# Reading a nanobody interface on a metal-sulfur cluster assembly factor

The target is a metal-sulfur cluster assembly factor from a Dehalococcoidia bacterium: MEEITKEELVEVIRAQLQDVYDPEFGFNIIELGLVYDIQVNDGVAEITMTFTTPFCPYGPALIEQTRLKVLEIPEITDVKVNITFDPPWDPRVHASEDVKLLLGMTGITSLLAGGGEDLD

The site is a largely helical, glutamate-rich surface with hydrophobic side chains among the charges.

The binder is a 125-residue nanobody, numbered sequentially rather than by an antibody scheme, and starts as: QVQLVETGGGLVQTGGSLRLSCKASGRDVILIFMGWFRQAPGKERDFVAKILILTSKTTYADSVKGRFTISRDNASNMVYLLMNNLKPEDTAVYYCAALAKPRNPGGRRPYNYYWGQGTQVTVSS

The two are predicted to dock like this:
Amino acid sequence: MEEITKEELVEVIRAQLQDVYDPEFGFNIIELGLVYDIQVNDGVAEITMTFTTPFCPYGPALIEQTRLKVLEIPEITDVKVNITFDPPWDPRVHASEDVKLLLGMTGITSLLAGGGEDLD
Amino acid sequence: QVQLVETGGGLVQTGGSLRLSCKASGRDVILIFMGWFRQAPGKERDFVAKILILTSKTTYADSVKGRFTISRDNASNMVYLLMNNLKPEDTAVYYCAALAKPRNPGGRRPYNYYWGQGTQVTVSS
């Protein structure tokens, strides 16, 4: 446990990316399901991710925030961010259950969340 | 800072079963992995099992596969180790362990390992 494994380092990277937020939705890129793959080789992290829309005006800032958060990890010396739209992002498939609930993508609970002041 | 408290250790006969529990507590941390290590007298600490908090993916040492099951309660920060078909060579102090990151490290290391104080498991012949 004292010596970090490659598998563990990938998951530390994933946890760091929970601090990177999509400016349009206000959720982090992990819970939105925008990060498709994380690889680490020889201190180089390669992040494969997407945007909520194909021509996101905040794309360059989001890429830089991703890179900087991963560079906080002492084992990481360089970060490459690859943007892809294959598969296309689909929040019904990719987003966490909590995000789907808040976006009104579930059945019964969407009526309660949409009601505003009378949440149970 | 993460605090880990193990319970459930004890004396059991060969072929018996025990369930260990670990409660994780702490503020402003994200747990990444939780798991179990064990240390027999005169030996180094050995990996037993771990569970990835995000997905519940499990990993086991070869010596315990098929006999031990690690699980967690999604509603709490509780992790369990169900130990079946216990053998005398399973006798050890069992330590709960966690890999965690602070939410706001403020220049500190972005992850650390944390250890419980251990619980004794003794398997008699």
């Amino acid at each position: 446990m004292e010596e970090i494994t490659k598998e563990e380092l990938v998951e530390v990277i994933r946890a760091q990316l929970q601090d990177v937020y999509d400016p349009e939705f206000g959720f982090n890129i992990i819970e939105l399901g925008l990060v498709y793959d994380i690889q680490v080789n020889d201190g180089v992290a390669e992040i494969t991710m997407t945007f909520t829309t194909p021509f996101c005006p905040y794309g360059p800032a989001l890429i830089e925030q991703t890179r900087l958060k991963v560079l906080e990890i002492p084992e990481i010396t360089d970060v490459k961010v690859n943007i892809t739209f294959d598969p296309p992002w689909d929040p019904r498939v990719h987003a966490s259950e909590d995000v789907k609930l808040l976006l009104g993508m579930t059945g019964i609970t969407s009526l309660l969340a949409g009601g505003g002041e009378d949440l149970d | 800072q993460v605090q880990l408290v193990e319970t459930g250790g004890g004396l059991v006969q060969t072929g018996g079963s025990l369930r260990l529990s670990c409660k994780a507590s702490g503020r402003d941390v994200i747990l990444i992995f939780m798991g179990w290590f064990r240390q027999a007298p005169g030996k180094e600490r050995d990996f037993v099992a771990k569970i990835l908090i995000l997905t519940s993916k499990t990993t086991y040492a070869d010596s315990v596969k098929g006999r031990f099951t690690i699980s967690r309660d999604n509603a709490s920060n509780m992790v369990y180790l169900l130990m079946n078909n216990l053998k005398p060579e399973d006798t050890a102090v069992y330590y709960c362990a966690a890999l965690a990151k602070p939410r706001n490290p403020g220049g500190r290391r972005p992850y650390n390992y944390y250890w419980g104080q251990g619980t004794q498991v003794t398997v008699s012949s």

All structures and binding outcomes here are computed, not measured. Every swap is made in the binder, on the running best.

## Variant 1

Binder I32 touches target E11, V12 and A15, and K57 pairs with target E7. Binder Y111 and Y113 hydrogen-bond to target E75 and E8, respectively. With I32V, K57A, Y111I and Y113F, would the complex be more or less stable?

Prediction: Much less stable. No reliable pose emerges, plausibly because three polar links to glutamates disappear together.

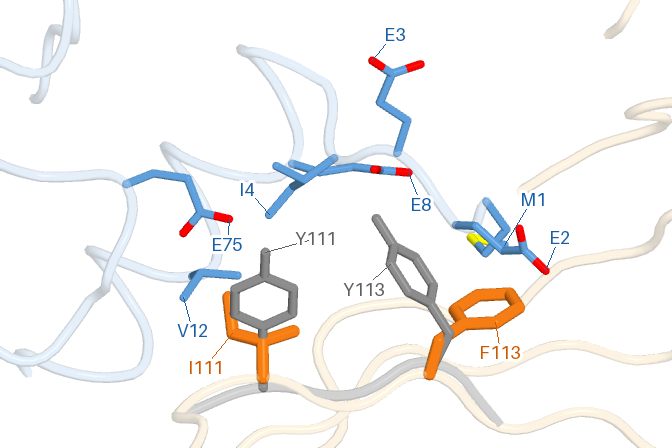
Y111I and Y113F overlaid on the earlier pose near target I4, E8 and E75, with old side chains gray, new ones orange and target residues blue. These views use one predicted model apiece and draw its polar contacts as dashes; the description keeps to bonds found in a majority of the models.

## Variant 2

Binder I30 grazes target Q18, while Y113 lies against target E2 and bonds to E8. If I30Y and Y113L were the only differences, would binding remain the same?

Prediction: No, it would drop sharply. The binder's placement becomes uncertain. Leucine cannot keep the E8 hydrogen bond, though I30Y may also contribute.

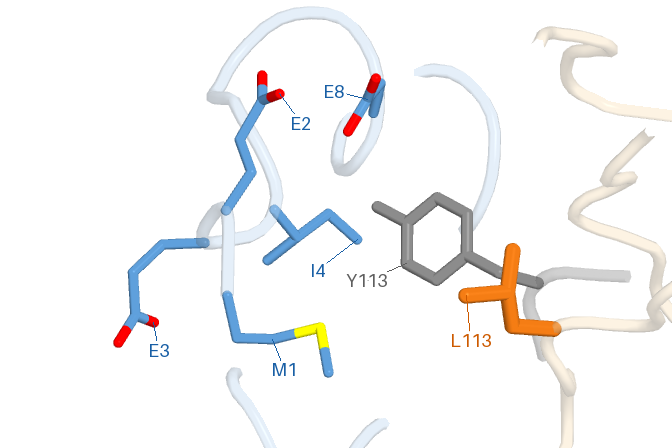
Y113L near target E2, I4 and E8.

## Variant 3

Binder F33 contacts target E7, E8 and E11, and K50 forms salt bridges with the first two. What do F33L and K50R do to the strength of the complex?

Prediction: They weaken it greatly, leaving no dependable pose. The charge is conserved, so the lost ring or arginine's bulk may be responsible.

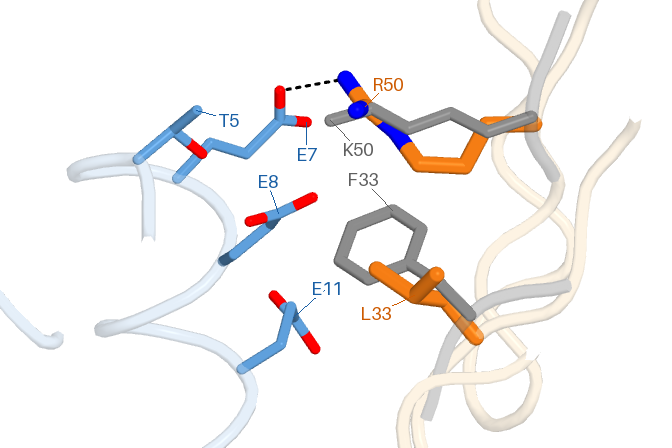
K50R and F33L beside target E7, E8 and E11.

## Variant 4

Binder K50, L99 and Y113 all meet target E8, while L52 touches target E11. Would K50L, L52I, L99I and Y113W make the complex more or less stable?

Prediction: Far less stable, with no clear binding geometry. Replacing E8's polar partners with greasier groups probably leaves its charge poorly accommodated.

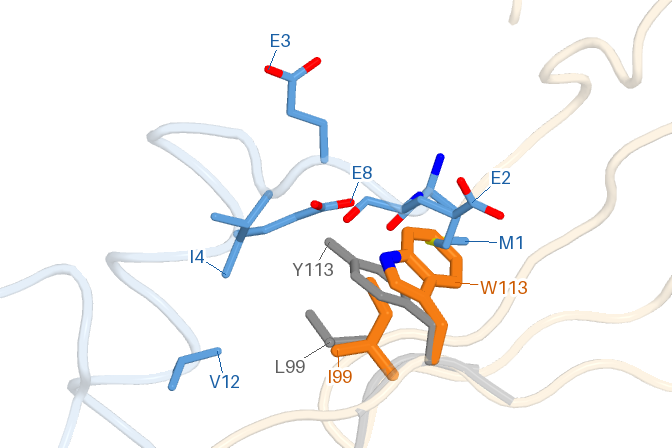
Y113W and L99I on the earlier pose, near target E2, E8 and V12.

## Variant 5

Binder L52 rests on target E11, while binder R103, N104 and R108 make no lasting contact. With L52Y, R103Y, N104R and R108G, would binding remain the same?

Prediction: No, it would increase, and all four swaps enter the running best. Y52 hydrogen-bonds to target E7 and spreads across E7, E8 and E11, while G108 skims target E72 and P74. Binder F33 loses target E11, and K50 loses target E7. The broader ring at 52 may explain the gain, but it is not tested alone.

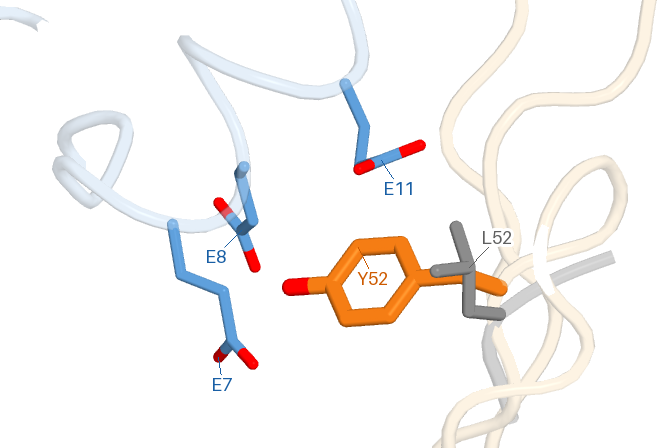
L52Y with target E7, E8 and E11.

## Variant 6

Binder I32 sits against target V12 and A15, F33 and Y113 meet target E8, and T59 brushes target E7. What do I32L, F33S, T59L and Y113D do to the complex?

Prediction: They weaken it severely. No pose is trustworthy, perhaps because two rings vanish and aspartate brings negative charge toward E8.

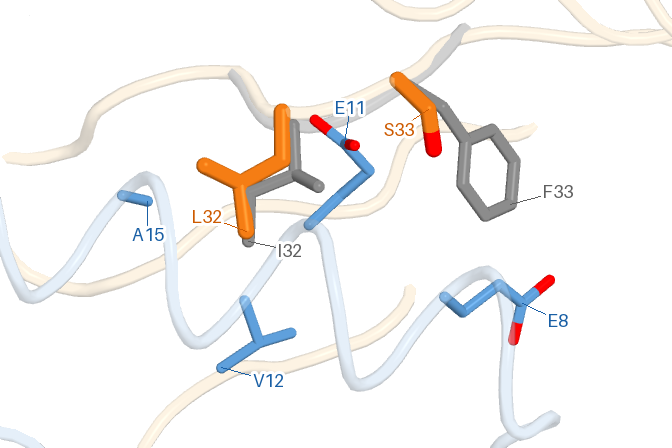
I32L and F33S on the earlier pose, near target E8, V12 and A15.

## Variant 7

Binder P110 nestles against target I73 and P74, and Y113 bonds to target E8. With P110L and Y113M, would the complex be more or less stable?

Prediction: Much less stable. L110 touches target Q16 and I73, but M113 only grazes target M1. Binder L54 gains target A15 as I32 loses it, L99 leaves target E8, and R109 loses its salt bridge to target E75. Such scattered changes suggest that the whole binder shifts.

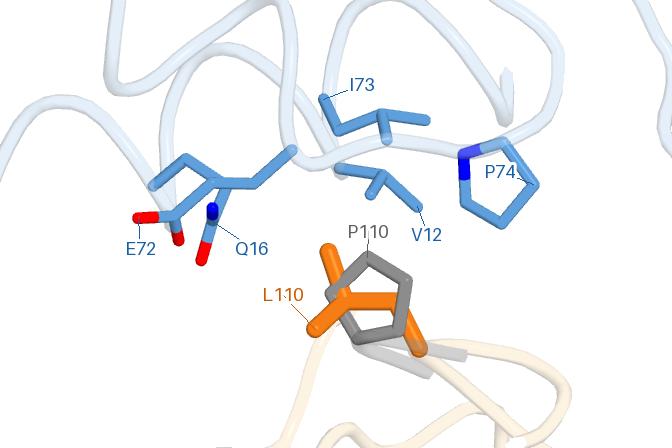
P110L among target Q16, I73 and P74.

## Variant 8

Binder T55 touches target R14, and P110 touches target I73 and P74. If T55I and P110S were the only differences, would binding remain the same?

Prediction: No, it would fall steeply, with no settled pose. Serine may loosen CDR3 and sacrifice proline's nonpolar contact, although T55I could share the blame.

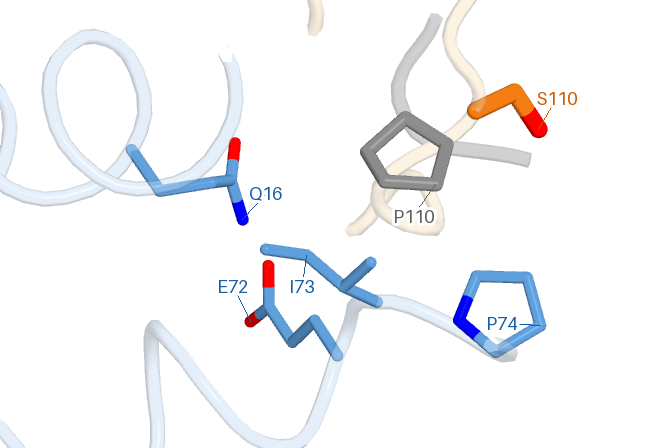
P110S on the earlier pose, beside target I73 and P74.

## Variant 9

Binder I32 and Y111 both contact target V12, K101 pairs with target D19, and G108 skims target E72. What do I32N, K101N, G108K and Y111W do to the complex?

Prediction: They weaken it greatly, and its geometry is unresolved. Disturbed hydrophobic packing and a missing salt bridge are plausible causes.

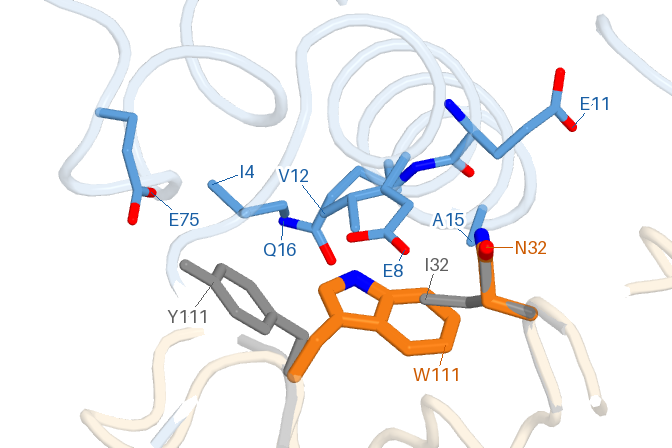
Y111W and I32N on the earlier pose, near target V12, A15 and E75.

## Variant 10

Binder Y52 hydrogen-bonds to target E7, and L54 leans on target R14 and Q18. Would Y52F and L54A make the complex more or less stable?

Prediction: About equally stable, so neither swap is kept. F52 still covers target E7, E8 and E11, A54 just reaches E11, and binder K57 adds packing against E7. The ring at 52 thus seems more important than its hydroxyl.

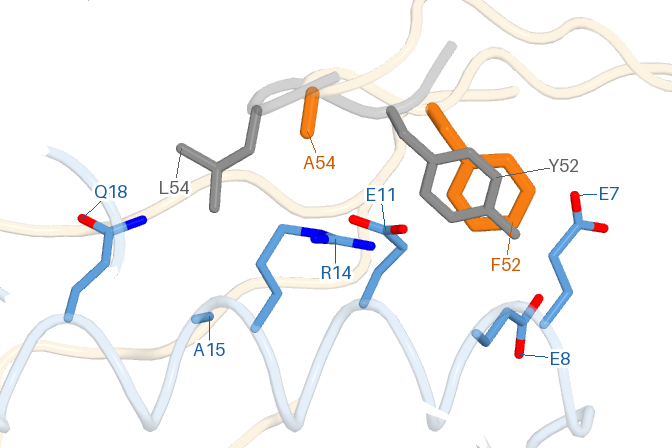
Y52F and L54A with target E7, E11, R14 and Q18.

## Variant 11

Binder F33, Y52, L99 and Y113 all touch target E8. With F33S, Y52R, L99F and Y113Q, would binding remain the same?

Prediction: No, it would decrease greatly, with no convincing pose. Arginine complements the site's charge, but that apparently cannot offset rebuilding the packing around E8.

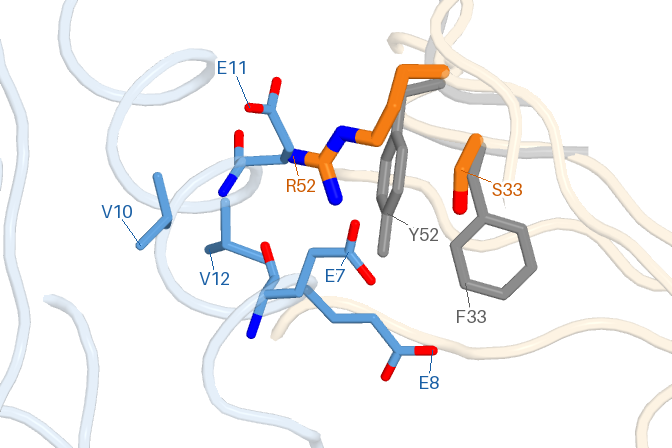
Y52R and F33S on the earlier pose, near target E7, E8 and E11.

## Variant 12

Binder K50 and Y113 engage target E8, L54 touches target R14 and Q18, and K101 bonds to target Q16 and D19. What do K50L, L54F, K101I and Y113F do to the complex?

Prediction: They weaken it drastically. The binder cannot be placed reliably, probably because hydrophobic groups cannot replace the salt bridges and hydrogen bonds.

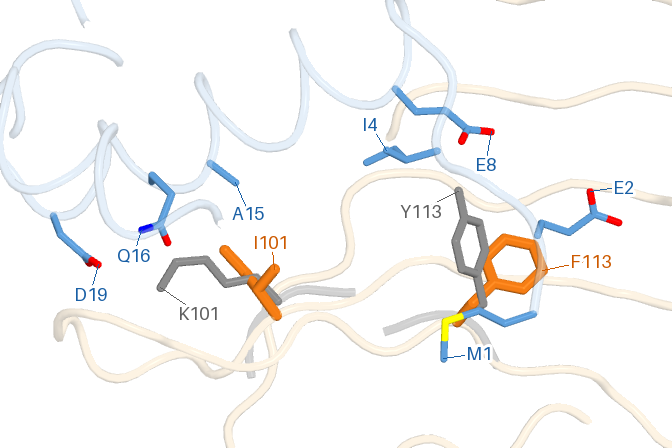
Y113F and K101I on the earlier pose, near target E8, Q16 and D19.

## Variant 13

Binder T55 rests against target R14, while binder G106 has no regular partner. With T55Q and G106E, would the complex be more or less stable?

Prediction: More stable, and both swaps join the running best. Q55 keeps the R14 contact, and E106 finds no steady partner. Target P74 trades binder P110 for R109, and binder K101 now lies near the like-charged target K69. These contacts do not explain the gain.

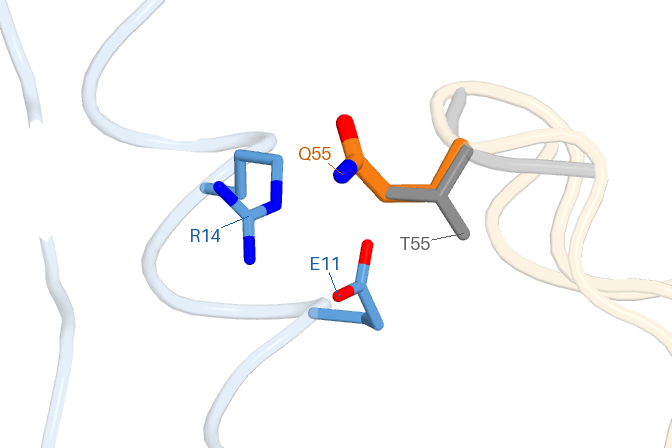
T55Q near target E11 and R14.

## Variant 14

Binder F33 touches target E8, while binder L31, T58 and P102 lack lasting contacts. With L31P, F33Y, T58I and P102L, would binding remain the same?

Prediction: No, it would increase, and all four are carried forward. Y33 stays on target E8, and the other three still lack partners. Binder Y103 now packs against target D19 and hydrogen-bonds to it, while Y52 loses target E8. Reshaped loops may be the reason, but no single swap can be credited.

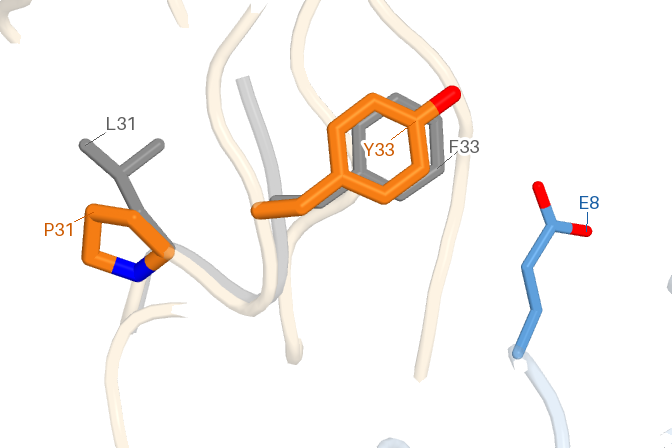
F33Y and L31P with target E8.

## Variant 15

Binder G108 skims target E72 and P74, and P110 contacts target Q16, E72 and I73. What do G108T and P110Q do to the complex?

Prediction: They weaken it sharply, leaving the pose in doubt. This stretch of CDR3 may need glycine's flexibility, proline's rigidity or both.

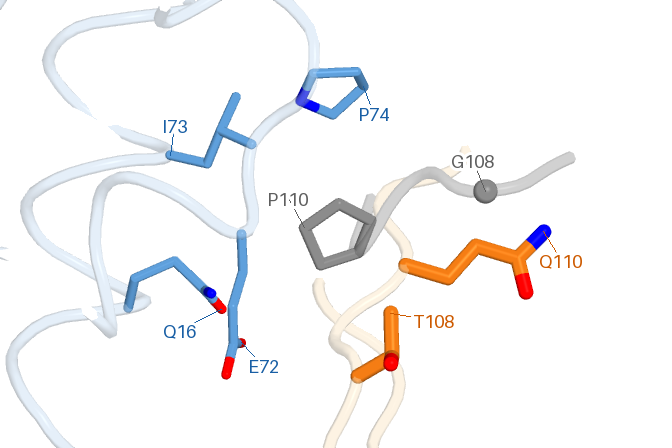
P110Q and G108T on the earlier pose, beside target E72, I73 and P74.

## Variant 16

Binder I32 touches target V12 and A15. Binder Y52, Y103 and Y113 hydrogen-bond to target E7, D19 and E8, respectively. Would I32Y, Y52F, Y103G and Y113D make the complex more or less stable?

Prediction: Far less stable, without a credible pose. Since variant 10 tolerates Y52F, likelier causes are crowding at 32, the lost ring at 103 or repulsion at 113.

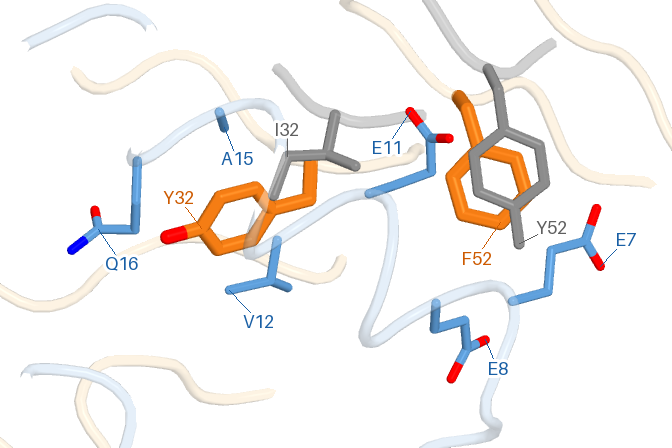
I32Y and Y52F near target E7, E11, V12 and A15.

## Variant 17

Binder L54 touches target R14 and Q18, and G108 grazes target E72. Binder K101 and R109 pair with target D19 and E75, respectively. With L54T, K101L, G108W and R109I, would binding remain the same?

Prediction: No, it would drop greatly. No firm pose appears, possibly because both salt bridges go while tryptophan crowds the loop.

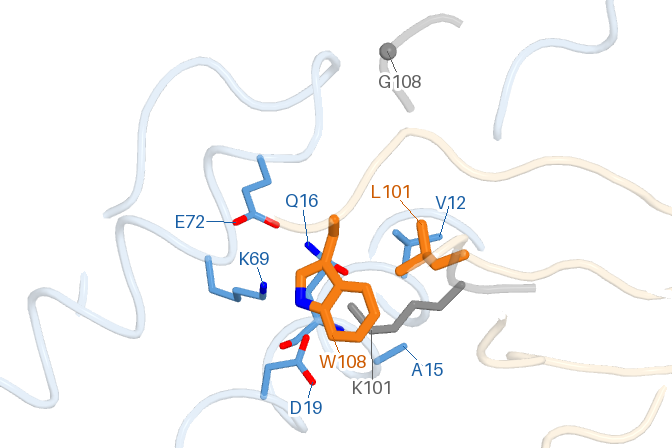
K101L and G108W on the earlier pose, near target Q16, D19 and E72.

## What this target wants

The overall best is variant 14, predicted to bind far better than the start: QVQLVETGGGLVQTGGSLRLSCKASGRDVIPIYMGWFRQAPGKERDFVAKIYILQSKITYADSVKGRFTISRDNASNMVYLLMNNLKPEDTAVYYCAALAKLYRPEGGRPYNYYWGQGTQVTVSS

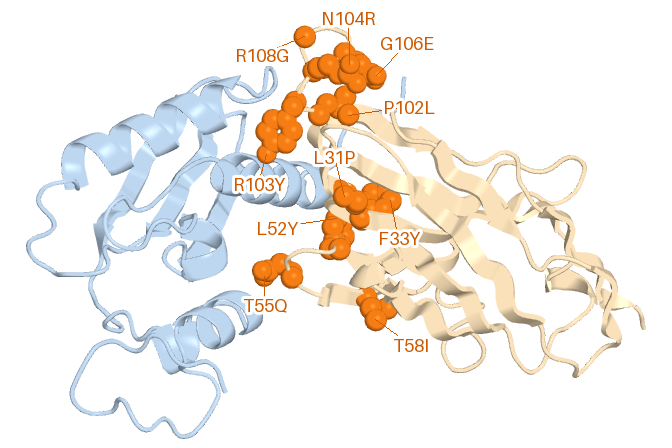
The final complex, with the target pale blue, the binder pale orange and side chains that differ from the start as orange spheres.

The predictions favor aromatic rings at binder positions 33, 52 and 113 around target E7, E8 and E11, with tyrosines at 103 and 111 bonding to target D19 and E75. They also favor positive partners for the acids: binder K50 for target E8, K57 for E7, K101 for D19 and R109 for E75. Compact nonpolar side chains complete the fit, with binder I32 on target V12 and A15, L99 on target E8, and P110 on target I73.

The predictions disfavor trading those positive residues for hydrophobic ones, or replacing binder I32, P110, Y111 or Y113. Every variant that does so fares much worse, although each carries other swaps too. There appears to be more freedom at binder positions 54 and 55, and at positions without direct target contact.